# Nanobody design against a type I restriction modification DNA specificity domain-containing protein

Target sequence: MPNYIIKTHRKDTLYAKPHLFILNKGMNSGKPQNTPFTNSFVVIFQNEKDCESIYFVAYSLWQTKFWHQFLCGSVIPFLRLPDFKKEFNPKASLMMQEHEEHQKNIATLKLLELKEKQFHENINLINDLRRSILYRYCRK

Starting nanobody, numbered sequentially along the chain: EVQLVESGGGLVQAGESLRLSCAASGSIISTGSAGWYRQPPGKQREGVAAIYSNGSTVYAESVKGRFAISKANAKNTVYLQMNSLRPEDTAVYYCKVTRVFSTYWGQGTQVTVSS

The two are predicted to dock like this:
Amino acid sequence: MPNYIIKTHRKDTLYAKPHLFILNKGMNSGKPQNTPFTNSFVVIFQNEKDCESIYFVAYSLWQTKFWHQFLCGSVIPFLRLPDFKKEFNPKASLMMQEHEEHQKNIATLKLLELKEKQFHENINLINDLRRSILYRYCRK
Amino acid sequence: EVQLVESGGGLVQAGESLRLSCAASGSIISTGSAGWYRQPPGKQREGVAAIYSNGSTVYAESVKGRFAISKANAKNTVYLQMNSLRPEDTAVYYCKVTRVFSTYWGQGTQVTVSS
């Protein structure tokens, strides 16, 4: 049984439990994000670990363009909530059953996020040094 | 190692204001979502306000119009302005920051509102 709830996001709703958003309009339908968007589903979890695990599932499905085959509409493509649940729930269940590989992938993504932070700090230091060297040309 | 440090709690009288601050030791406020949660005495922790990385804000119904959440990305700090405080706002207030694959909690700061 899934340990999350999927529903249509309503504007100005405070979600106290761990949650993520899934875009449901346009060619990016199925894309997970952590910021609200009017045209989105919200997935609500009991704990942060499940939220992180399911984000990976959603990201993988969107990155591989899985949802393109389920888009409705002739002018503006969209993804219906029942269709999303029907296809998403079985894949999430399967990926959570692949416990050890899934945990390794999450651990890797956490490490990559840490490395990204380090690279941003290094880029800032490089820019600071660049400005310091160039300051002498702007001393007037 | 990202750490969140809350400050600004204390004892105040009903009707007064407090401003809570949550300083992050890393650059996570601009790319993450932040929120304030509170645990009243003997009760479960509840959400108070959230601000997402894109600046969108949401509030619990009990604090709408009285509390304002904001952030200063350059200072890696999230704020909660609490106006018109009531005794029922008495709680330990926690800061939470969530990025895609990381969640951070502060240690909490006590807010006590006397009548």

All structures and effects on binding described here were computed, not measured.

## 1. T57R and V58E

The CDR2 mutations T57R and V58E were together predicted to impair binding severely. Thr57 had only grazed the target's Asp12, while Val58 had rested against its Asp12, Thr13 and Leu14 loop. The variant could not be placed reliably on the target. A carboxylate near Asp12 may have been unfavorable, but the two mutations were not separated.

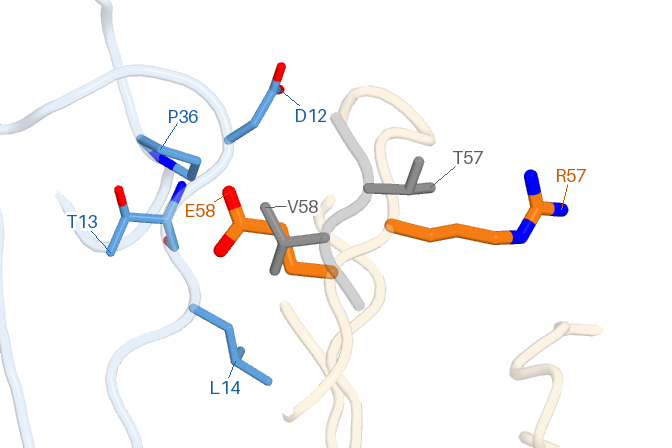
T57R and V58E near Asp12, Thr13, Leu14 and Pro36, with old side chains in gray, new ones in orange and target residues in blue. These views use one predicted model apiece and draw its polar contacts as dashes; the discussion ignores those that don't recur across predictions.

## 2. Y52F

Y52F, in CDR2, ranked far lower than the starting design. Tyr52 had hydrogen-bonded to the target's His19 and nestled against its Phe21, Thr35 and Pro36. Phenylalanine kept the ring but lacked the hydroxyl, and no dependable binding arrangement emerged, suggesting that this group helped anchor the nanobody.

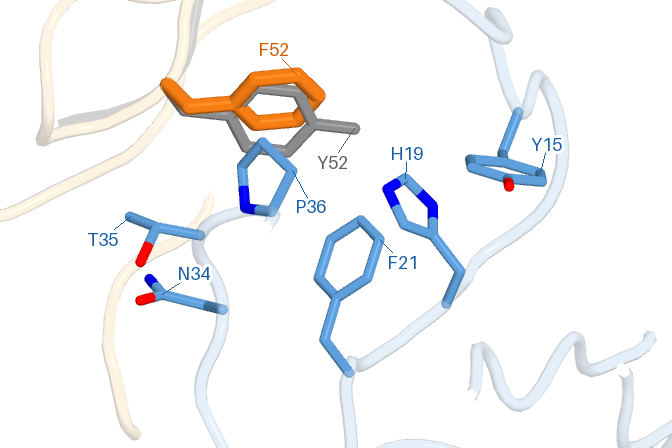
Y52F laid onto the earlier pose, near the target's His19, Phe21, Thr35 and Pro36.

## 3. A50M and F101V

The variant with A50M and F101V outperformed the starting design in silico and became the best design so far. In CDR2, Ala50 had hardly reached the target's Leu14, whereas the longer Met50 lay against its His19. In CDR3, Val101 met the target's Glu52, Phe56 and Lys110, where Phe101 had met Tyr55, Phe56, Ile106 and Leu109.

Framework Tyr37 also gained a hydrogen bond to the backbone of the target's Ala16. The nanobody's Ile28 and Arg99 lost contact with the target's Lys117, which for Arg99 separated two positive charges. This comparison alone could not credit either mutation.

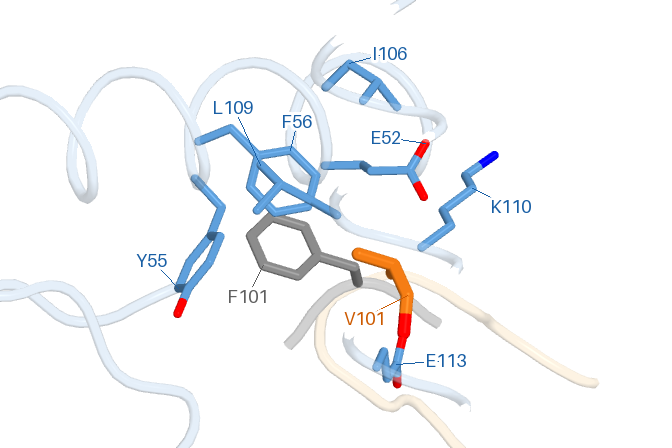
F101V among the target's Glu52, Tyr55, Phe56, Ile106, Leu109 and Lys110.

## 4. Y52F and S56D

Combining Y52F with S56D was predicted to be very harmful. Tyr52 lost the hydroxyl presumed to bond with the target's His19, and Ser56, which had brushed the target's Pro36, became charged. The complex could not be modelled with confidence. Y52F alone had done the same, so little could be learned about Asp56.

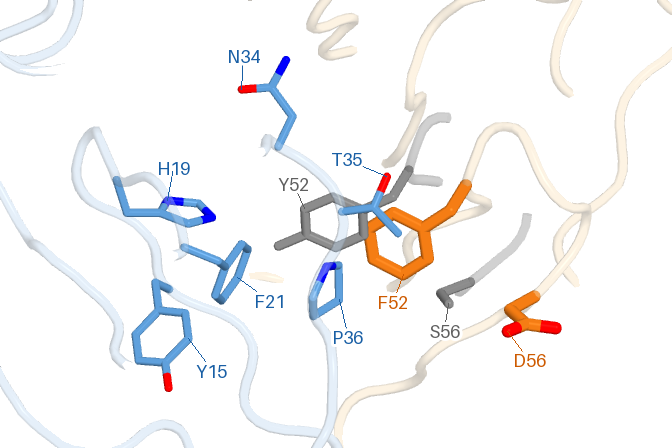
Y52F and S56D near the target's His19, Phe21, Thr35 and Pro36.

## 5. Y52F

Y52F, now alone on the Met50 and Val101 background, ranked far below the best design so far. Again there was no reliable placement. Met50's contact with the target's His19 apparently could not substitute for the tyrosine's hydrogen bond.

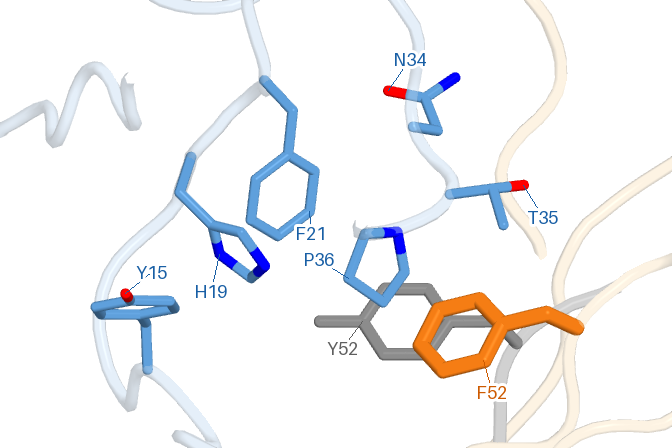
Y52F beside the target's Tyr15, His19, Phe21 and Pro36.

## 6. Y52S and V100I

With Y52S and V100I, the nanobody underperformed badly in silico. Its position on the target became uncertain. Serine kept a hydroxyl but was probably too short to reach the target's His19 or cover Phe21 and Pro36. Val100 in CDR3 had only skimmed the target's Asn34, Glu52 and Glu113, and the effect of enlarging it was unresolved.

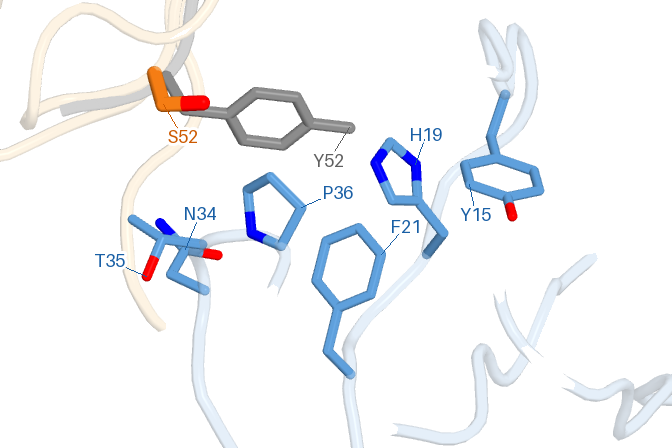
Y52S laid onto the earlier pose, near the target's His19, Phe21, Thr35 and Pro36.

## 7. S33G

The CDR1 mutation S33G was predicted to weaken binding. Ser33 had lightly touched the target's Asn34, while glycine made no lasting contact. Met50 and Tyr52 both lost their contacts with the target's His19, Met50 moving to Leu14, and Tyr37's hydrogen bond shifted from the target's Ala16 backbone to that of Tyr15. The serine may therefore have helped position its neighbors.

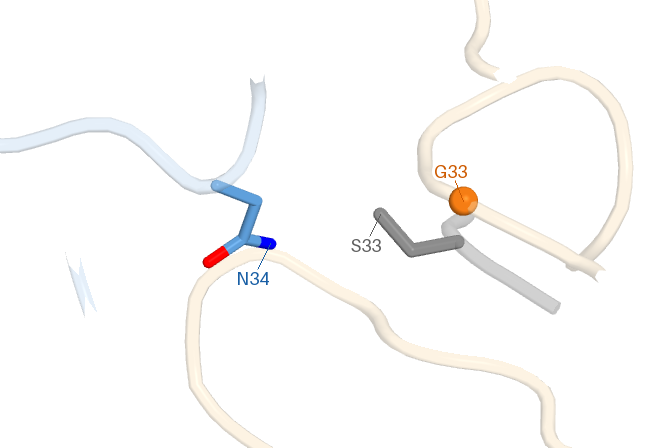
S33G next to the target's Asn34.

## 8. M50Q and V100R

M50Q with V100R ranked lower than the best design so far. Arg100 formed a salt bridge with the target's Glu113, but the polar Gln50 only grazed the target's Tyr15 and His19, giving up methionine's close fit against His19. That loss may have outweighed the new charge pair, although neither mutation was tested alone.

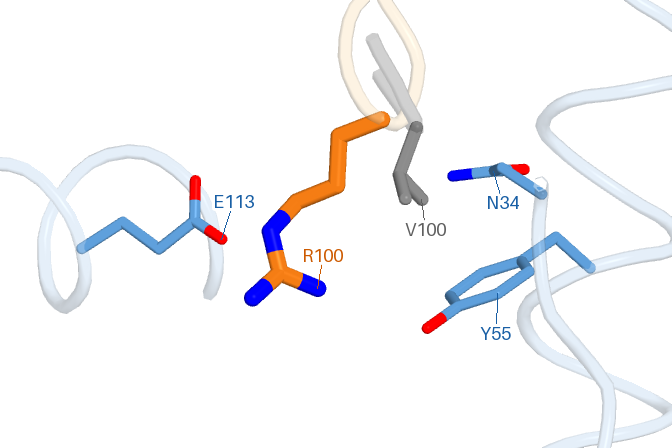
V100R near the target's Asn34, Tyr55 and Glu113.

## 9. V101F

Restoring phenylalanine with V101F was predicted to improve binding, and the change was kept. Val101 had contacted the target's Glu52, Phe56 and Lys110, whereas Phe101 lay against its Glu52 and Tyr55. An aromatic ring probably suited Tyr55 better. The best design so far now differed from the start only by A50M, which showed that mutation to be favorable in the predictions on its own.

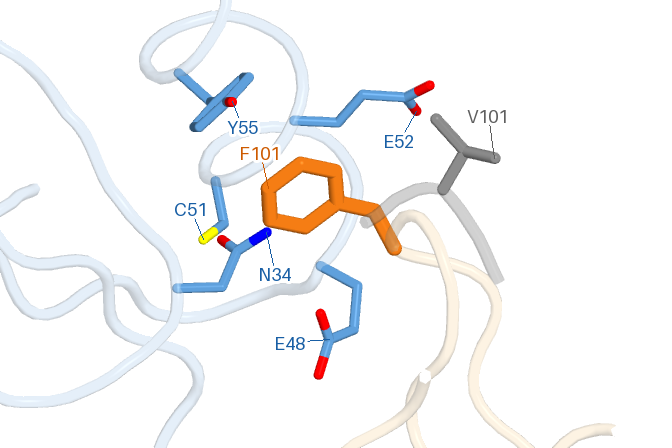
V101F near the target's Glu52 and Tyr55, with the old nanobody laid onto the new pose.

## 10. V58I

Though conservative, V58I was predicted to weaken binding greatly. Ile58 touched the same target residues as Val58 (Asp12, Thr13 and Leu14), so the contacts did not explain the drop. There may have been little room for an extra carbon against this loop.

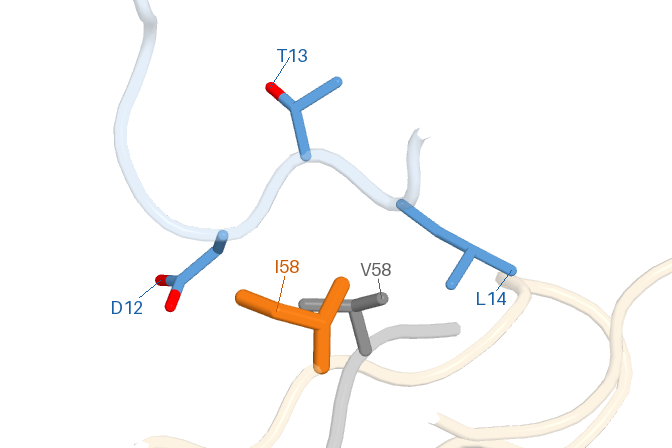
V58I against the target's Asp12, Thr13 and Leu14.

## 11. Y52F

On the background with Phe101 restored, Y52F underperformed by a wide margin in silico. Tyr52 had both leaned on and hydrogen-bonded to the target's His19, besides contacting Phe21, Thr35 and Pro36. Without the hydroxyl, the modelled complex was once more unreliable.

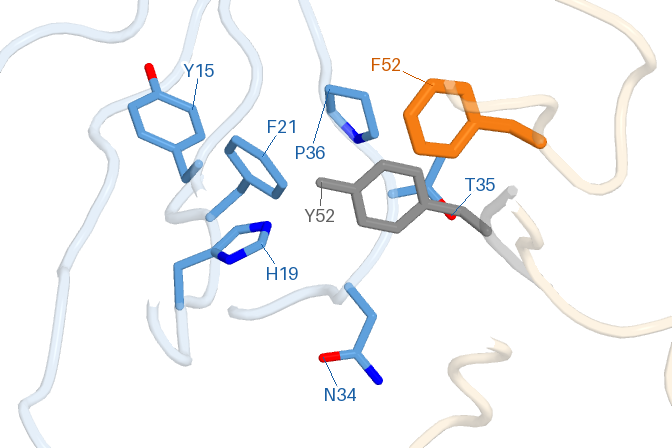
Y52F facing the target's His19, Phe21, Thr35 and Pro36.

## 12. F101H

F101H was predicted to be harmless, ranking about level with the best design so far, and was not carried forward. His101 kept the contacts with the target's Glu52 and Tyr55 and added one with Phe56. A flat ring seemed sufficient here, even a more polar one.

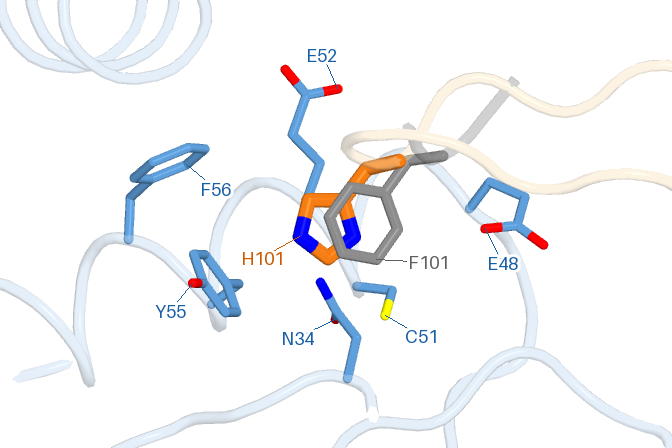
F101H beside the target's Glu52, Tyr55 and Phe56.

## 13. N54Y and F101L

Together, N54Y and F101L were predicted to impair binding markedly. In CDR2, Tyr54 touched the target's Thr35 as Asn54 had, but the nanobody's Ser56 lost contact with the target's Pro36. Leu101 stayed on the target's Tyr55 and exchanged Glu52 for Leu109 and Lys110. Added bulk at 54, loss of the ring at 101, or both could have been responsible.

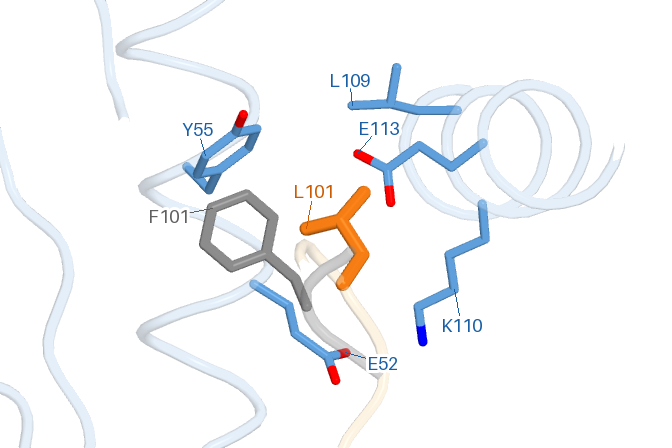
F101L near the target's Glu52, Tyr55, Leu109 and Lys110, with the old nanobody laid onto the new pose.

## 14. T98W and V100R

The CDR3 pair T98W and V100R was predicted to strengthen binding, and both were kept. Val100 had made no stable contact, whereas Arg100 lay along the target's Tyr55 and formed a salt bridge with its Glu116. Position 98 traded a slight contact with the target's Glu48 for one with His19, and Met50 additionally reached the target's Ala16.

Arginine suited this aromatic and acidic surface, but it had also appeared in lower-ranked variant 8, so the gain could only be assigned to the pair.

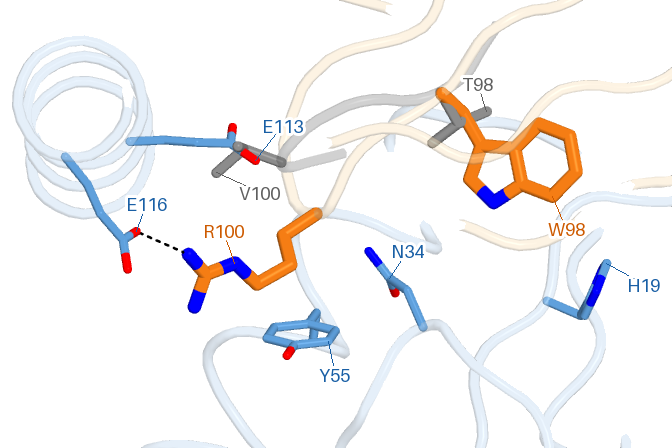
T98W and V100R near the target's His19, Tyr55, Glu113 and Glu116, with the old nanobody laid onto the new pose.

## 15. Y52R and Y59F

The variant carrying Y52R and Y59F ranked far lower than the best design so far. No trustworthy arrangement was found. Arginine can donate hydrogen bonds, but probably could not reproduce tyrosine's fit against the target's His19, Phe21 and Pro36. The nanobody's Tyr59 had made only glancing contact with the target's Leu14, and its part was unclear.

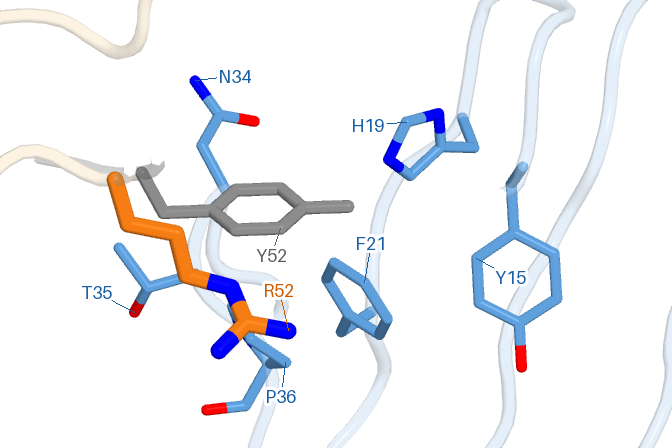
Y52R laid onto the earlier pose, near the target's His19, Phe21, Thr35 and Pro36.

## 16. Y52V and R100Q

Y52V plus R100Q was predicted to be strongly harmful. Valine offered neither ring nor hydroxyl to the target's His19, and neutral glutamine could not keep the salt bridge to its Glu116. The variant could not be positioned confidently. Since every Tyr52 substitution had ended this way, the cost of R100Q remained unknown.

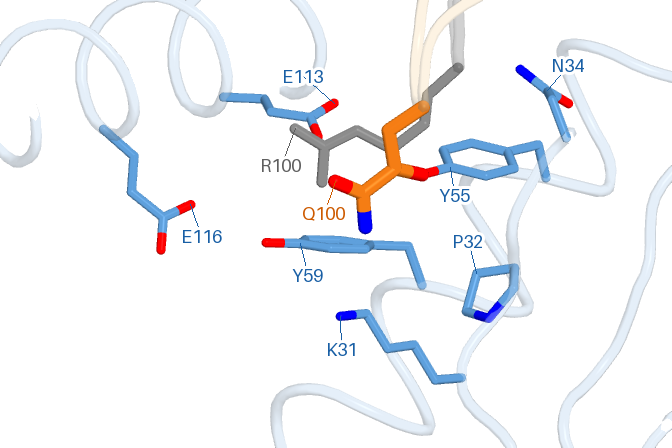
R100Q near the target's Tyr55, Glu113 and Glu116.

## What the predictions favor

The best design overall was variant 14, carrying A50M, T98W and V100R. It ranked far higher than the start, with moderate confidence in its predicted interface.

Final sequence: EVQLVESGGGLVQAGESLRLSCAASGSIISTGSAGWYRQPPGKQREGVAMIYSNGSTVYAESVKGRFAISKANAKNTVYLQMNSLRPEDTAVYYCKVWRRFSTYWGQGTQVTVSS

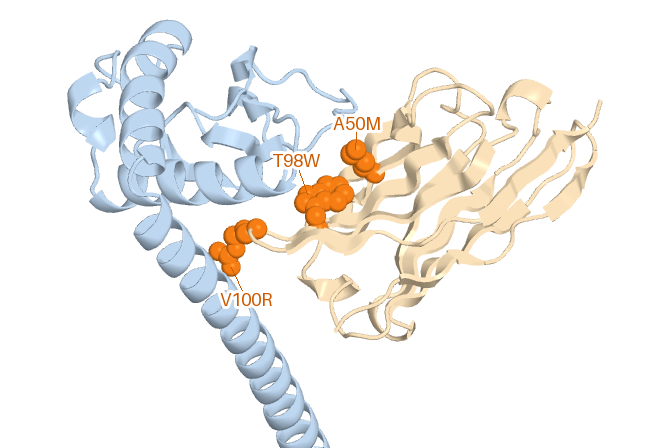
The final complex, with the target in pale blue, the nanobody in pale orange and side chains that differ from the start as orange spheres.

In CDR2, the predictions favored tyrosine at 52, apparently for both its ring and its hydrogen bond to the target's His19. They also favored methionine at 50, spanning the target's Leu14, Ala16 and His19, and valine at 58, against its Asp12 to Leu14 loop.

In CDR3, they favored a flat ring at 101 beside the target's Glu52 and Tyr55, either phenylalanine or histidine. Arg100, bridging to the target's Glu116, was supported only together with Trp98. Tyr37's bond to the target's Ala16 backbone and Lys96's salt bridge with its Glu48 also contributed contacts, though neither nanobody position was mutated.

The clearest changes to avoid, by these predictions, were replacing Tyr52, enlarging Val58 and reducing Ser33 to glycine.